Mutating a minibinder against a phage baseplate hub subunit

The target is the baseplate hub subunit from unclassified Caudoviricetes, or possibly one domain of it.

Target sequence: MALPTIQSSIKISKIGDKRLKIRAFTGNEEKALLLAKMQGDKTSLIQTLVDVLTSCSDYDVSTLTEGELERLFLDIRCISVSDTLEPNLICQKCKAPNPVKIPATSLKNPEKYVVEIDLKAGEDDEKNEIFVRLRTPTIAKVMEANDKEDADMFVIFSSVSSVFDSKGNIYDSFEFEEFKPWFMSLSGVYVQALAFVRNSPKMSYAKEFQCVKCGEDQQFEIRGLHDFLH

Starting binder sequence: GKRRVIVIVIYPDGDYDRQTYIVPRDARSVELTVSFDGRDYTVEFELPDPDDDDDVFHVVVYDGKAYIFDSRFKLLETLPLKR

This is the structural model for those sequences.
């Protein structure tokens, strides 16, 4: 007899206002994640996570932000592996590893995963204020920027949701090659834009601990996806 | 409550690191150690009045300086890195 079809249990992942159908990892996803972890390459790991999470959900996860992707990964991990994270916290004084157990329910969601800001670009000849509106970039846009010579400017460009003035005019007829020199000619906005696109809202967690080796009291806070892979 | 300080270190090659520090709401100042170019630096800055609604601050370490932003990415202060 041929091998039977096995039915997957479907759960719901709640990410801000999104509700995504998810299933647990199979051996296919487990193997892919193990191989990506062994590679140690950040870009390869992110691509593997996008592929794995797309397979486990009914959603094009590349359209999510980094923070949303992390939330989705945590939810799928909870139904696949454990509802408890077990990182090794590295003592800042003596560098000894400190194994801990962190309940997934103790991680705090941001108020919003997708936010916008308006950068003041300056004024035109008629004294109209000009603004550049940025929106939290998607993983797809961050990954695309990694292939570009100027990744920082490309991710900023890709995060532009609108260029407008105080009278309500919209400036929407430009490409990257036009946007970059214009944007870089502005005063005081580049580092602000960079700060925004690299500080996407994400889950937070902090824990005080005492090093098991040297006894130093210190604080741990979550750093990113790598803390979830253990 | 507590306040969060989100630190991004941006390297010349386009790579970056992100770390979040949790500070008490009544803290008047923050001292952070950031690693840049294989060395440790100290960034120290004052926090606004604890009665202020801002719970999140952003610190960007870029091109040898620390830029301190409020929750809406308005620049509050630019500081040199200290060894």
């Amino acid at each position: 007899m041929a091998l039977p079809t096995i039915q997957s249990s479907i759960k719901i992942s709640k990410i801000g206002d999104k509700r995504l159908k998810i299933r647990a990892f199979t051996g296919n996803e487990e193997k892919a994640l193990l191989l990506a972890k062994m590679q140690g390459d950040k870009t390869s790991l992110i691509q593997t996570l996008v592929d794995v999470l797309t397979s486990c959900s009914d959603y094009d996860v590349s359209t999510l932000t980094e923070g949303e992707l992390e939330r989705l990964f945590l939810d799928i991990r909870c139904i696949s592996v454990s509802d408890t994270l077990e990182p090794n916290l590295i003592c800042q004084k003596c560098k000894a590893p400190n194994p801990v157990k962190i309940p997934a329910t103790s991680l705090k969601n941001p108020e919003k995963y997708v936010v916008e800001i308006d950068l003041k670009a300056g004024e035109d000849d008629e004294k109209n204020e000009i603004f550049v509106r940025l929106r939290t970039p998607t993983i797809a846009k961050v990954m695309e920027a990694n292939d570009k010579e100027d990744a920082d400017m490309f991710v900023i460009f890709s995060s532009v949701s609108s260029v407008f003035d105080s009278k309500g005019n919209i400036y929407d007829s430009f490409e990257f090659e036009e946007f970059k020199p214009w944007f870089m000619s502005l005063s005081g906005v580049y580092v602000q834009a960079l700060a925004f696109v690299r500080n996407s809202p994400k889950m937070s967690y902090a824990k005080e601990f005492q090093c098991v080796k040297c006894g130093e009291d210190q604080q741990f806070e979550i750093r990113g996806l790598h803390d979830f892979l253990h | 409550g507590k306040r969060r300080v989100i630190v991004i270190v941006i390297y010349p090659d386009g790579d970056y690191d992100r770390q979040t520090y949790i500070v008490p709401r009544d803290a008047r100042s923050v001292e952070l150690t950031v690693s840049f170019d294989g060395r440790d630096y100290t960034v120290e800055f004052e926090l606004p009045d604890p009665d202020d609604d801002d719970d999140v601050f952003h610190v960007v370490v870029y091109d040898g300086k620390a830029y301190i932003f409020d929750s809406r990415f308005k620049l509050l202060e630019t500081l040199p890195l200290k060894r």

Every structure and binding outcome here comes from prediction, and none has been measured.

Step 1 makes R18K and I22V on the binder's second strand. R18 lies against the like-charged target K202, while I22 touches target A206 and Q219, with a backbone hydrogen bond to the latter. Computed for the pair: far weaker binding than the starting design, which remains the incumbent. The variant cannot be placed reliably on the target. Lysine keeps the positive charge and valine shortens a contacting side chain, but neither can be singled out as the cause.

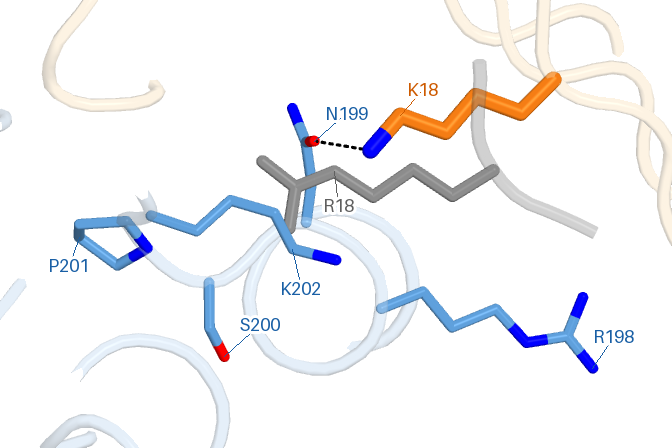
R18K near target R198, N199 and K202, with the old side chain in gray, the new one in orange and target residues in blue. The close-ups each come from a single predicted structure, whose polar contacts are dashed; the discussion ignores those that don't recur across predictions.

Step 2 makes Y67R and F69Y on the sixth strand. Both original rings rest on target V191, and F69 also reaches Q192 and A195 on the same helix. After these mutations, the binder is predicted to lose affinity relative to the incumbent, and both are dropped. No dependable binding arrangement emerges. A charge and a hydroxyl may be poor additions over this largely nonpolar patch.

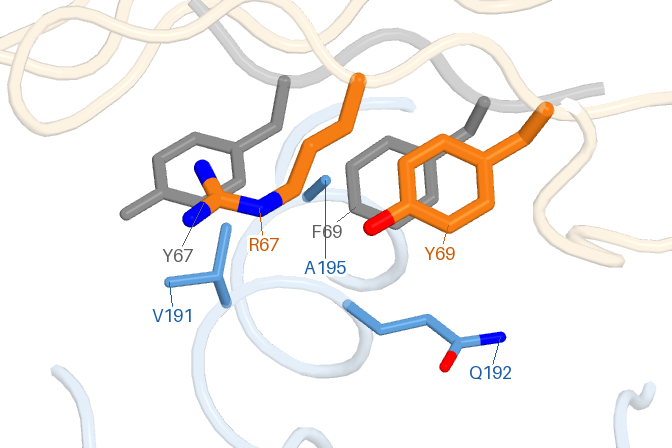
Y67R and F69Y beside target V191, Q192 and A195.

Step 3 combines R18H and F69M, replacing the arginine beside target K202 and the ring over target V191, Q192 and A195. The variant's modelled grip tightens, and it becomes the incumbent. H18 hydrogen bonds to target N199 and the backbone of R198, while M69 keeps the ring's partners. Binder L75 gains a backbone hydrogen bond to target Q192, as binder I22 and F73 lose their backbone bonds. Trading charge repulsion for hydrogen bonds plausibly helps, though the flexible methionine may contribute too.

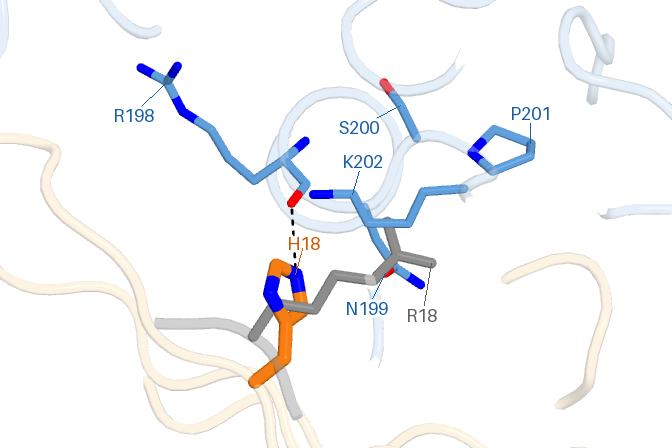
R18H alongside the target stretch from R198 to K202.

Step 4 makes I8N on the first strand, where isoleucine touches target N199. Computed for I8N: essentially unaltered binding, so the incumbent stays. N8 hydrogen bonds to N199, and binder G14 and T20 gain hydrogen bonds of their own. However, binder H18 and H58 lose bonds, and the salt bridge from binder D15 to target K42 disappears. The gains and losses may cancel.

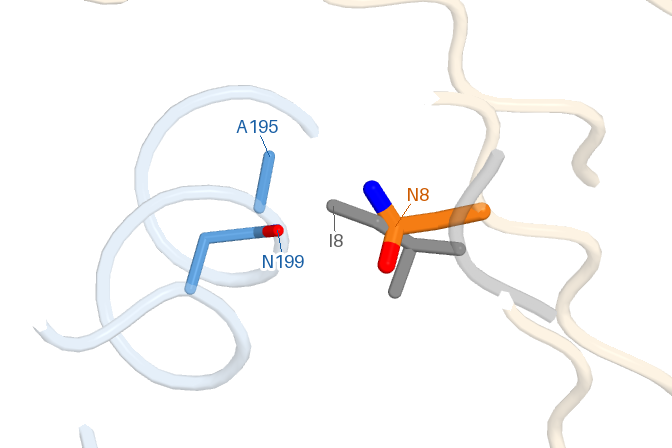
I8N with target A195 and N199.

Step 5 makes Q19F on the second strand, where glutamine only grazes target Q92. After Q19F, the binder is expected to show about the same affinity as the incumbent, which is retained. The ring finds no lasting partner, suggesting that this position lies outside the working interface.

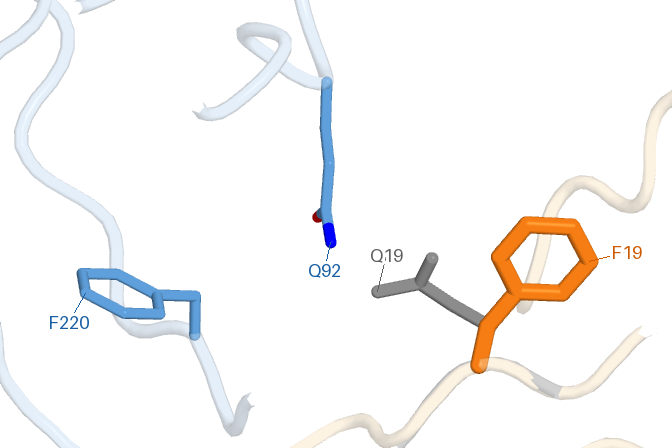
Q19F with target Q92 and F220.

Step 6 makes D15W, replacing the second-strand aspartate that pairs with target K42. The predicted grip loosens, and D15 stays. Tryptophan lies against target K42 and I46, while binder L75 loses its packing against target Q192. The lost salt bridge may matter, but it also vanished in step 4 without a net cost, so the bulky ring may share the blame.

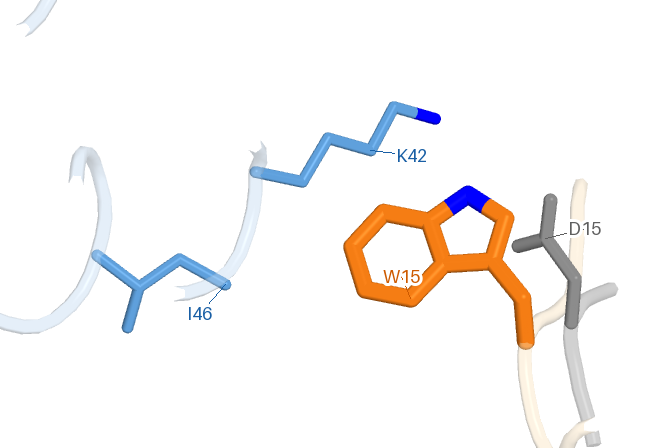
D15W next to target K42 and I46.

Step 7 pairs Q19Y with G38D. Q19 brushes target Q92, and G38 sits in a loop with no regular target contact. Computed for this pair: little change in binding, and neither is kept. Neither new side chain engages the target steadily, which probably explains the indifference.

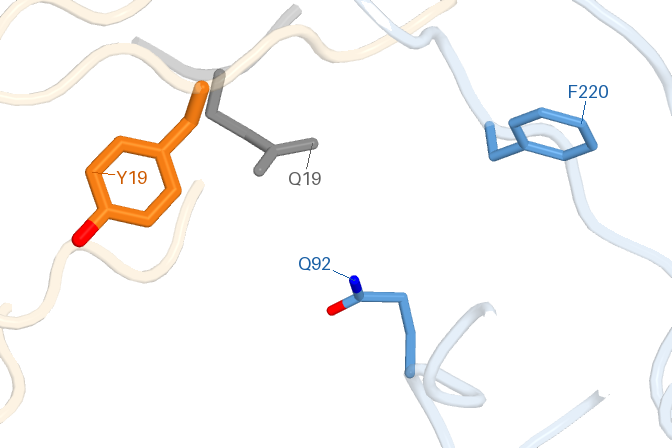
Q19Y with target Q92 and F220.

Step 8 makes T20Y and M69Q. T20, on the second strand, touches target E221, and M69 covers target V191, Q192 and A195. After both mutations, predicted affinity is roughly level with the incumbent's, so the incumbent stands. Y20 reaches target E221 and R223, while Q69 only skims the methionine's partners. The backbone bond to target Q192 passes from binder L75 to F73. Added contact at position 20 could offset a loss at 69, or both mutations could be nearly neutral.

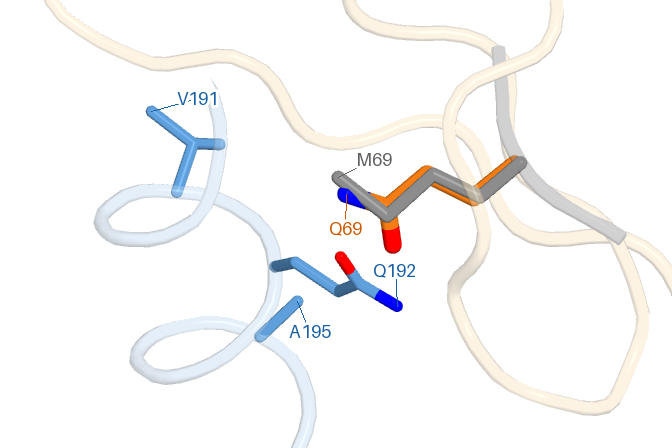
M69Q facing target V191, Q192 and A195.

Step 9 makes I8L, again replacing the isoleucine against target N199. The computed grip of the I8L variant tightens, and the mutation joins R18H and F69M in the incumbent. L8 now rests on target R198. Binder K2 gains a salt bridge to target E208, and binder F73 takes over the backbone bond to Q192 from L75. The D15 salt bridge is lost, as is the contact of binder Y62 with target L194. Leucine branches farther from the backbone than isoleucine and is nonpolar, unlike asparagine, which may seat it better against the helix.

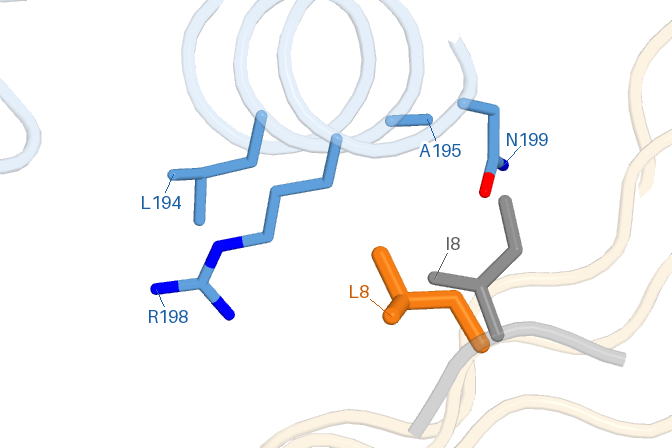
I8L among target L194, A195, R198 and N199.

Step 10 makes K2Y on the first strand and H58F on the fifth. K2 forms the salt bridge with target E208, and H58 touches target N199. Computed for the double mutant: about the same binding, and it is set aside. Each new ring lies against the old residue's partner, while binder Y62 loses contact with target V191. The salt bridge seems replaceable, at least in this combination.

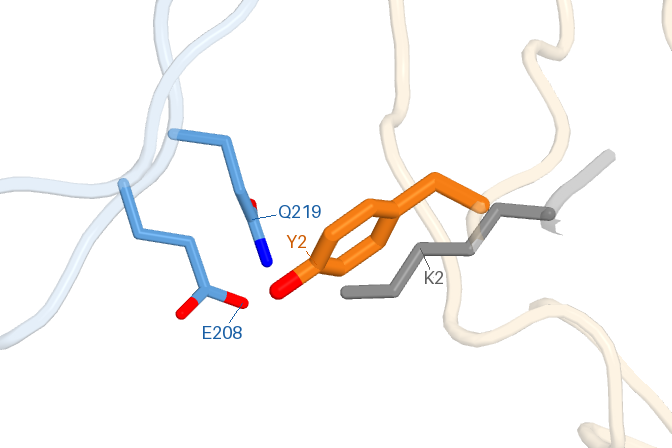
K2Y near target E208 and Q219.

Step 11 makes F73Y. This loop phenylalanine nestles among target I117, A195, F196 and N199, with a backbone hydrogen bond to Q192. After F73Y, the binder shows near parity with the incumbent in predicted affinity, and F73 stays. Tyrosine keeps these interactions except the N199 contact, so the shared aromatic ring probably does the work.

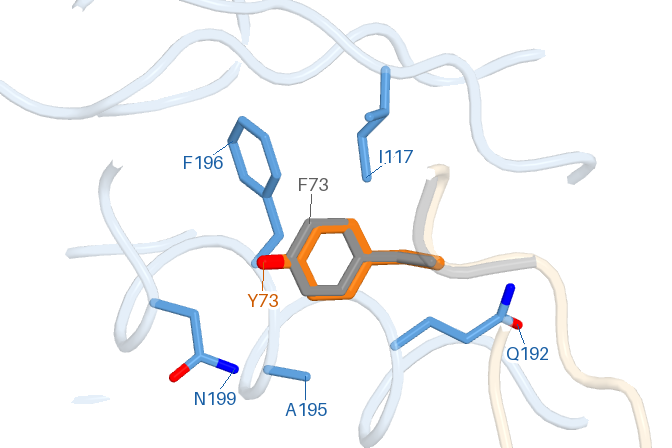
F73Y among target I117, Q192, A195, F196 and N199.

Step 12 makes I6K and R72F. I6, on the first strand, leans on target R223, while the loop residue R72 has only glancing contact with target I117. The modelled grip loosens sharply, and both mutations are discarded. K6 forms a salt bridge with target E221, but binder R4 loses its own bridge to that glutamate, K2 loses its bridge to target E208, and the binder shifts position. F72 stays marginal to I117. The lysine may compete with R4 and pull the sheet out of place, although a cost from R72F cannot be excluded.

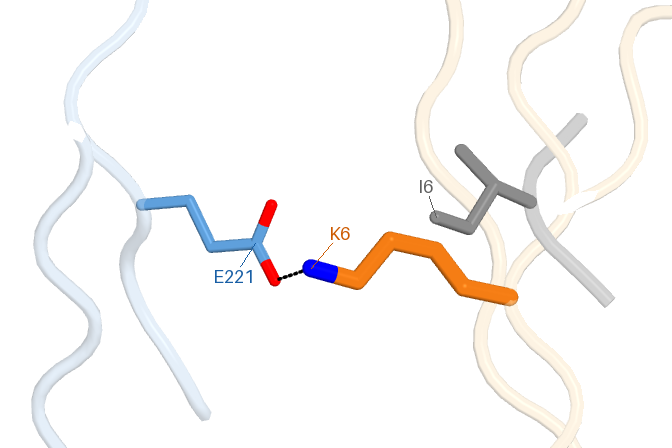
I6K near target E221, with the old binder laid onto the new pose.

Step 13 makes M69A alone, trimming the side chain that covers target V191, Q192 and A195. Computed for M69A: much weaker binding, so methionine is retained. Alanine makes no steady contact, and binder V60 also loses touch with target A195. The likely cause is a gap over the helix. Glutamine, tolerated alongside T20Y despite its faint contacts, may still occupy space that alanine leaves empty.

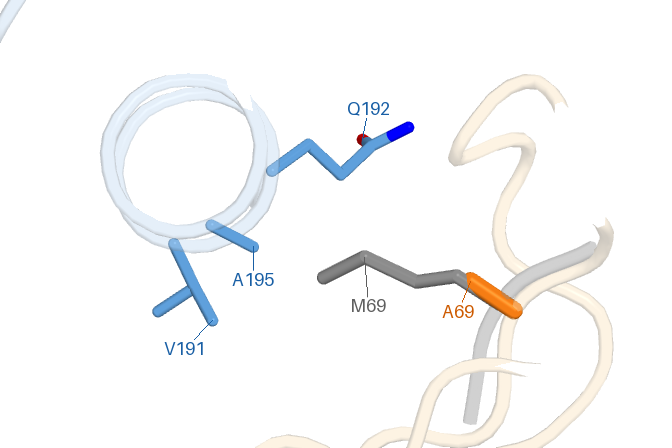
M69A facing target V191, Q192 and A195.

Step 14 makes the loop mutations K74H and L75I. K74 scarcely reaches target Q192, whereas L75 sits against it. After this pair, the binder is predicted to gain affinity over the incumbent, and both mutations carry forward. H74 hydrogen bonds to the backbone of target D118. I75 keeps the Q192 contact and takes over the backbone bond from F73. Binder L8 gains contact with target A195 and G14 bonds to target R198, while binder V60 loses target V191 and A195. The loop may now be better anchored between the target's strand and helix, though the two contributions cannot be separated.

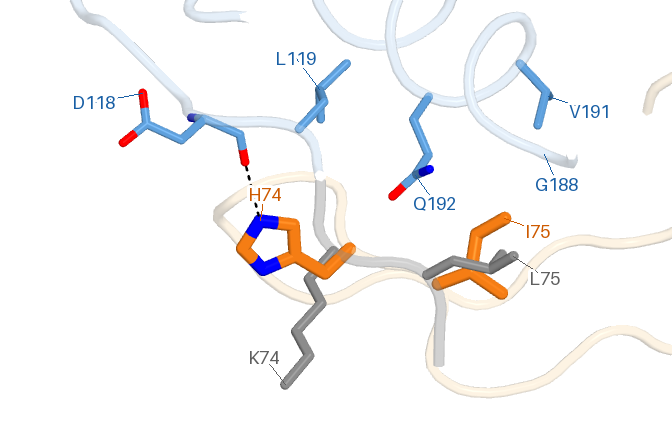
K74H and L75I with target D118, L119, G188, V191 and Q192.

Step 15 makes Y62R on the fifth strand, where tyrosine lies against target Y190 and V191. The predicted grip of the Y62R variant loosens, and tyrosine stays. Arginine only brushes target Y190 and L194. Binder V60 regains its helix contacts, but the recent gains at L8 and G14 disappear, along with a hydrogen bond from binder R72 to the backbone of target E116. A flexible, charged side chain probably covers this nonpolar surface less well than a ring.

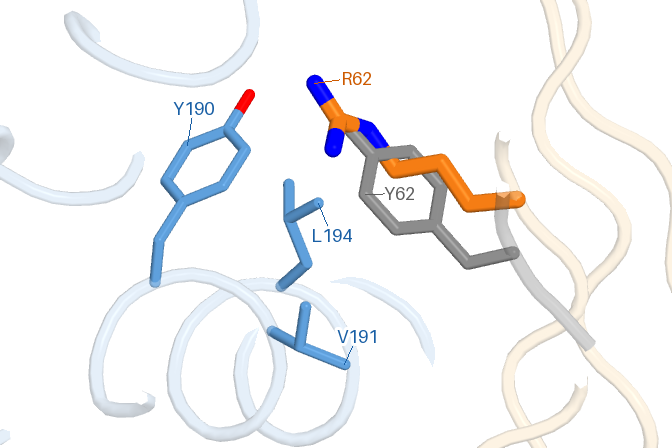
Y62R beside target Y190, V191 and L194.

Step 16 makes Q19M, at a glutamine now in faint contact with target Q92 and F220. Computed for Q19M: practically unaltered binding, and the incumbent is kept. Binder V60 picks up target V191, but methionine finds no steady partner, like the aromatic residues tried here before.

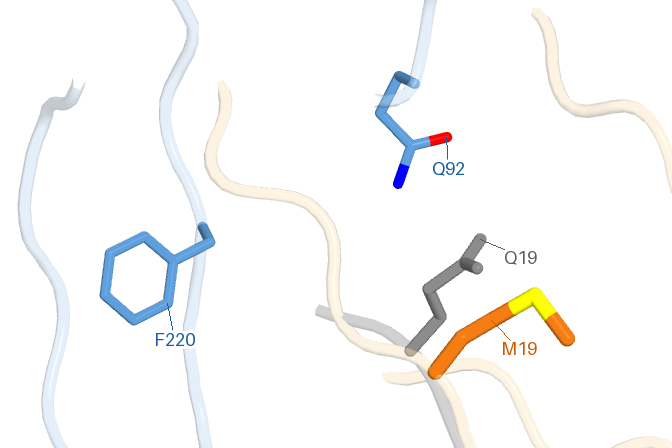
Q19M with target Q92 and F220.

The best design is the incumbent from step 14, carrying I8L, R18H, F69M, K74H and L75I. It is predicted to bind far better than the starting design, and its interface is modelled with confidence.

Final binder sequence: GKRRVIVLVIYPDGDYDHQTYIVPRDARSVELTVSFDGRDYTVEFELPDPDDDDDVFHVVVYDGKAYIMDSRFHILETLPLKR

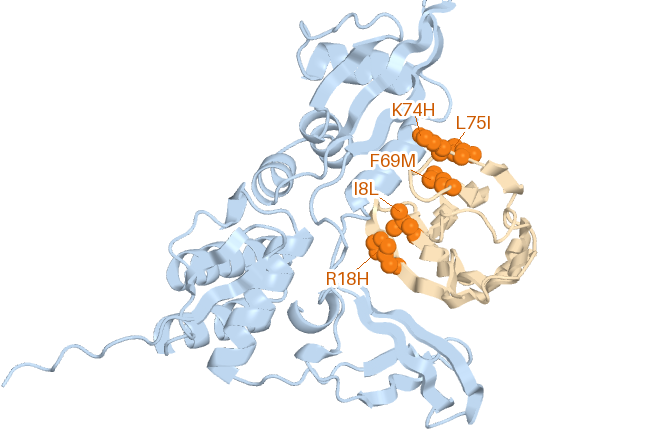
The whole final complex, with the target in pale blue, the binder in pale orange and side chains that differ from the start as orange spheres.

Against this target, the predictions favor a binder sheet that covers the helix from Y190 to R198 with nonpolar and aromatic side chains. Binder Y62, Y67 and M69 gather around target V191, with M69 extending to Q192 and A195. Position 69 appears to need a long side chain, and position 8, against target A195, does better with leucine than with isoleucine or asparagine. Binder I10 and Y16, never varied, continue the cover over target L194 and R198. At binder position 73, either phenylalanine or tyrosine fits among target I117, A195 and F196.

Around this center, the favored design makes polar contacts: binder H18 with target R198 and N199, binder R72 and H74 with the target backbone at E116 and D118, binder I75 through a backbone bond with target Q192, and binder R4 and T20 with target E221. The support for H18, H74 and I75 comes only from paired mutations. Position 19 gains nothing from the large side chains tried.

The predictions disfavor alanine at binder position 69, arginine at 62 and tryptophan at 15, as well as the pairs R18K with I22V, Y67R with F69Y, and I6K with R72F. They favor keeping the nonpolar face of the helix covered by uncharged side chains, and weighing any new salt bridge or hydrogen bond against the contacts it displaces.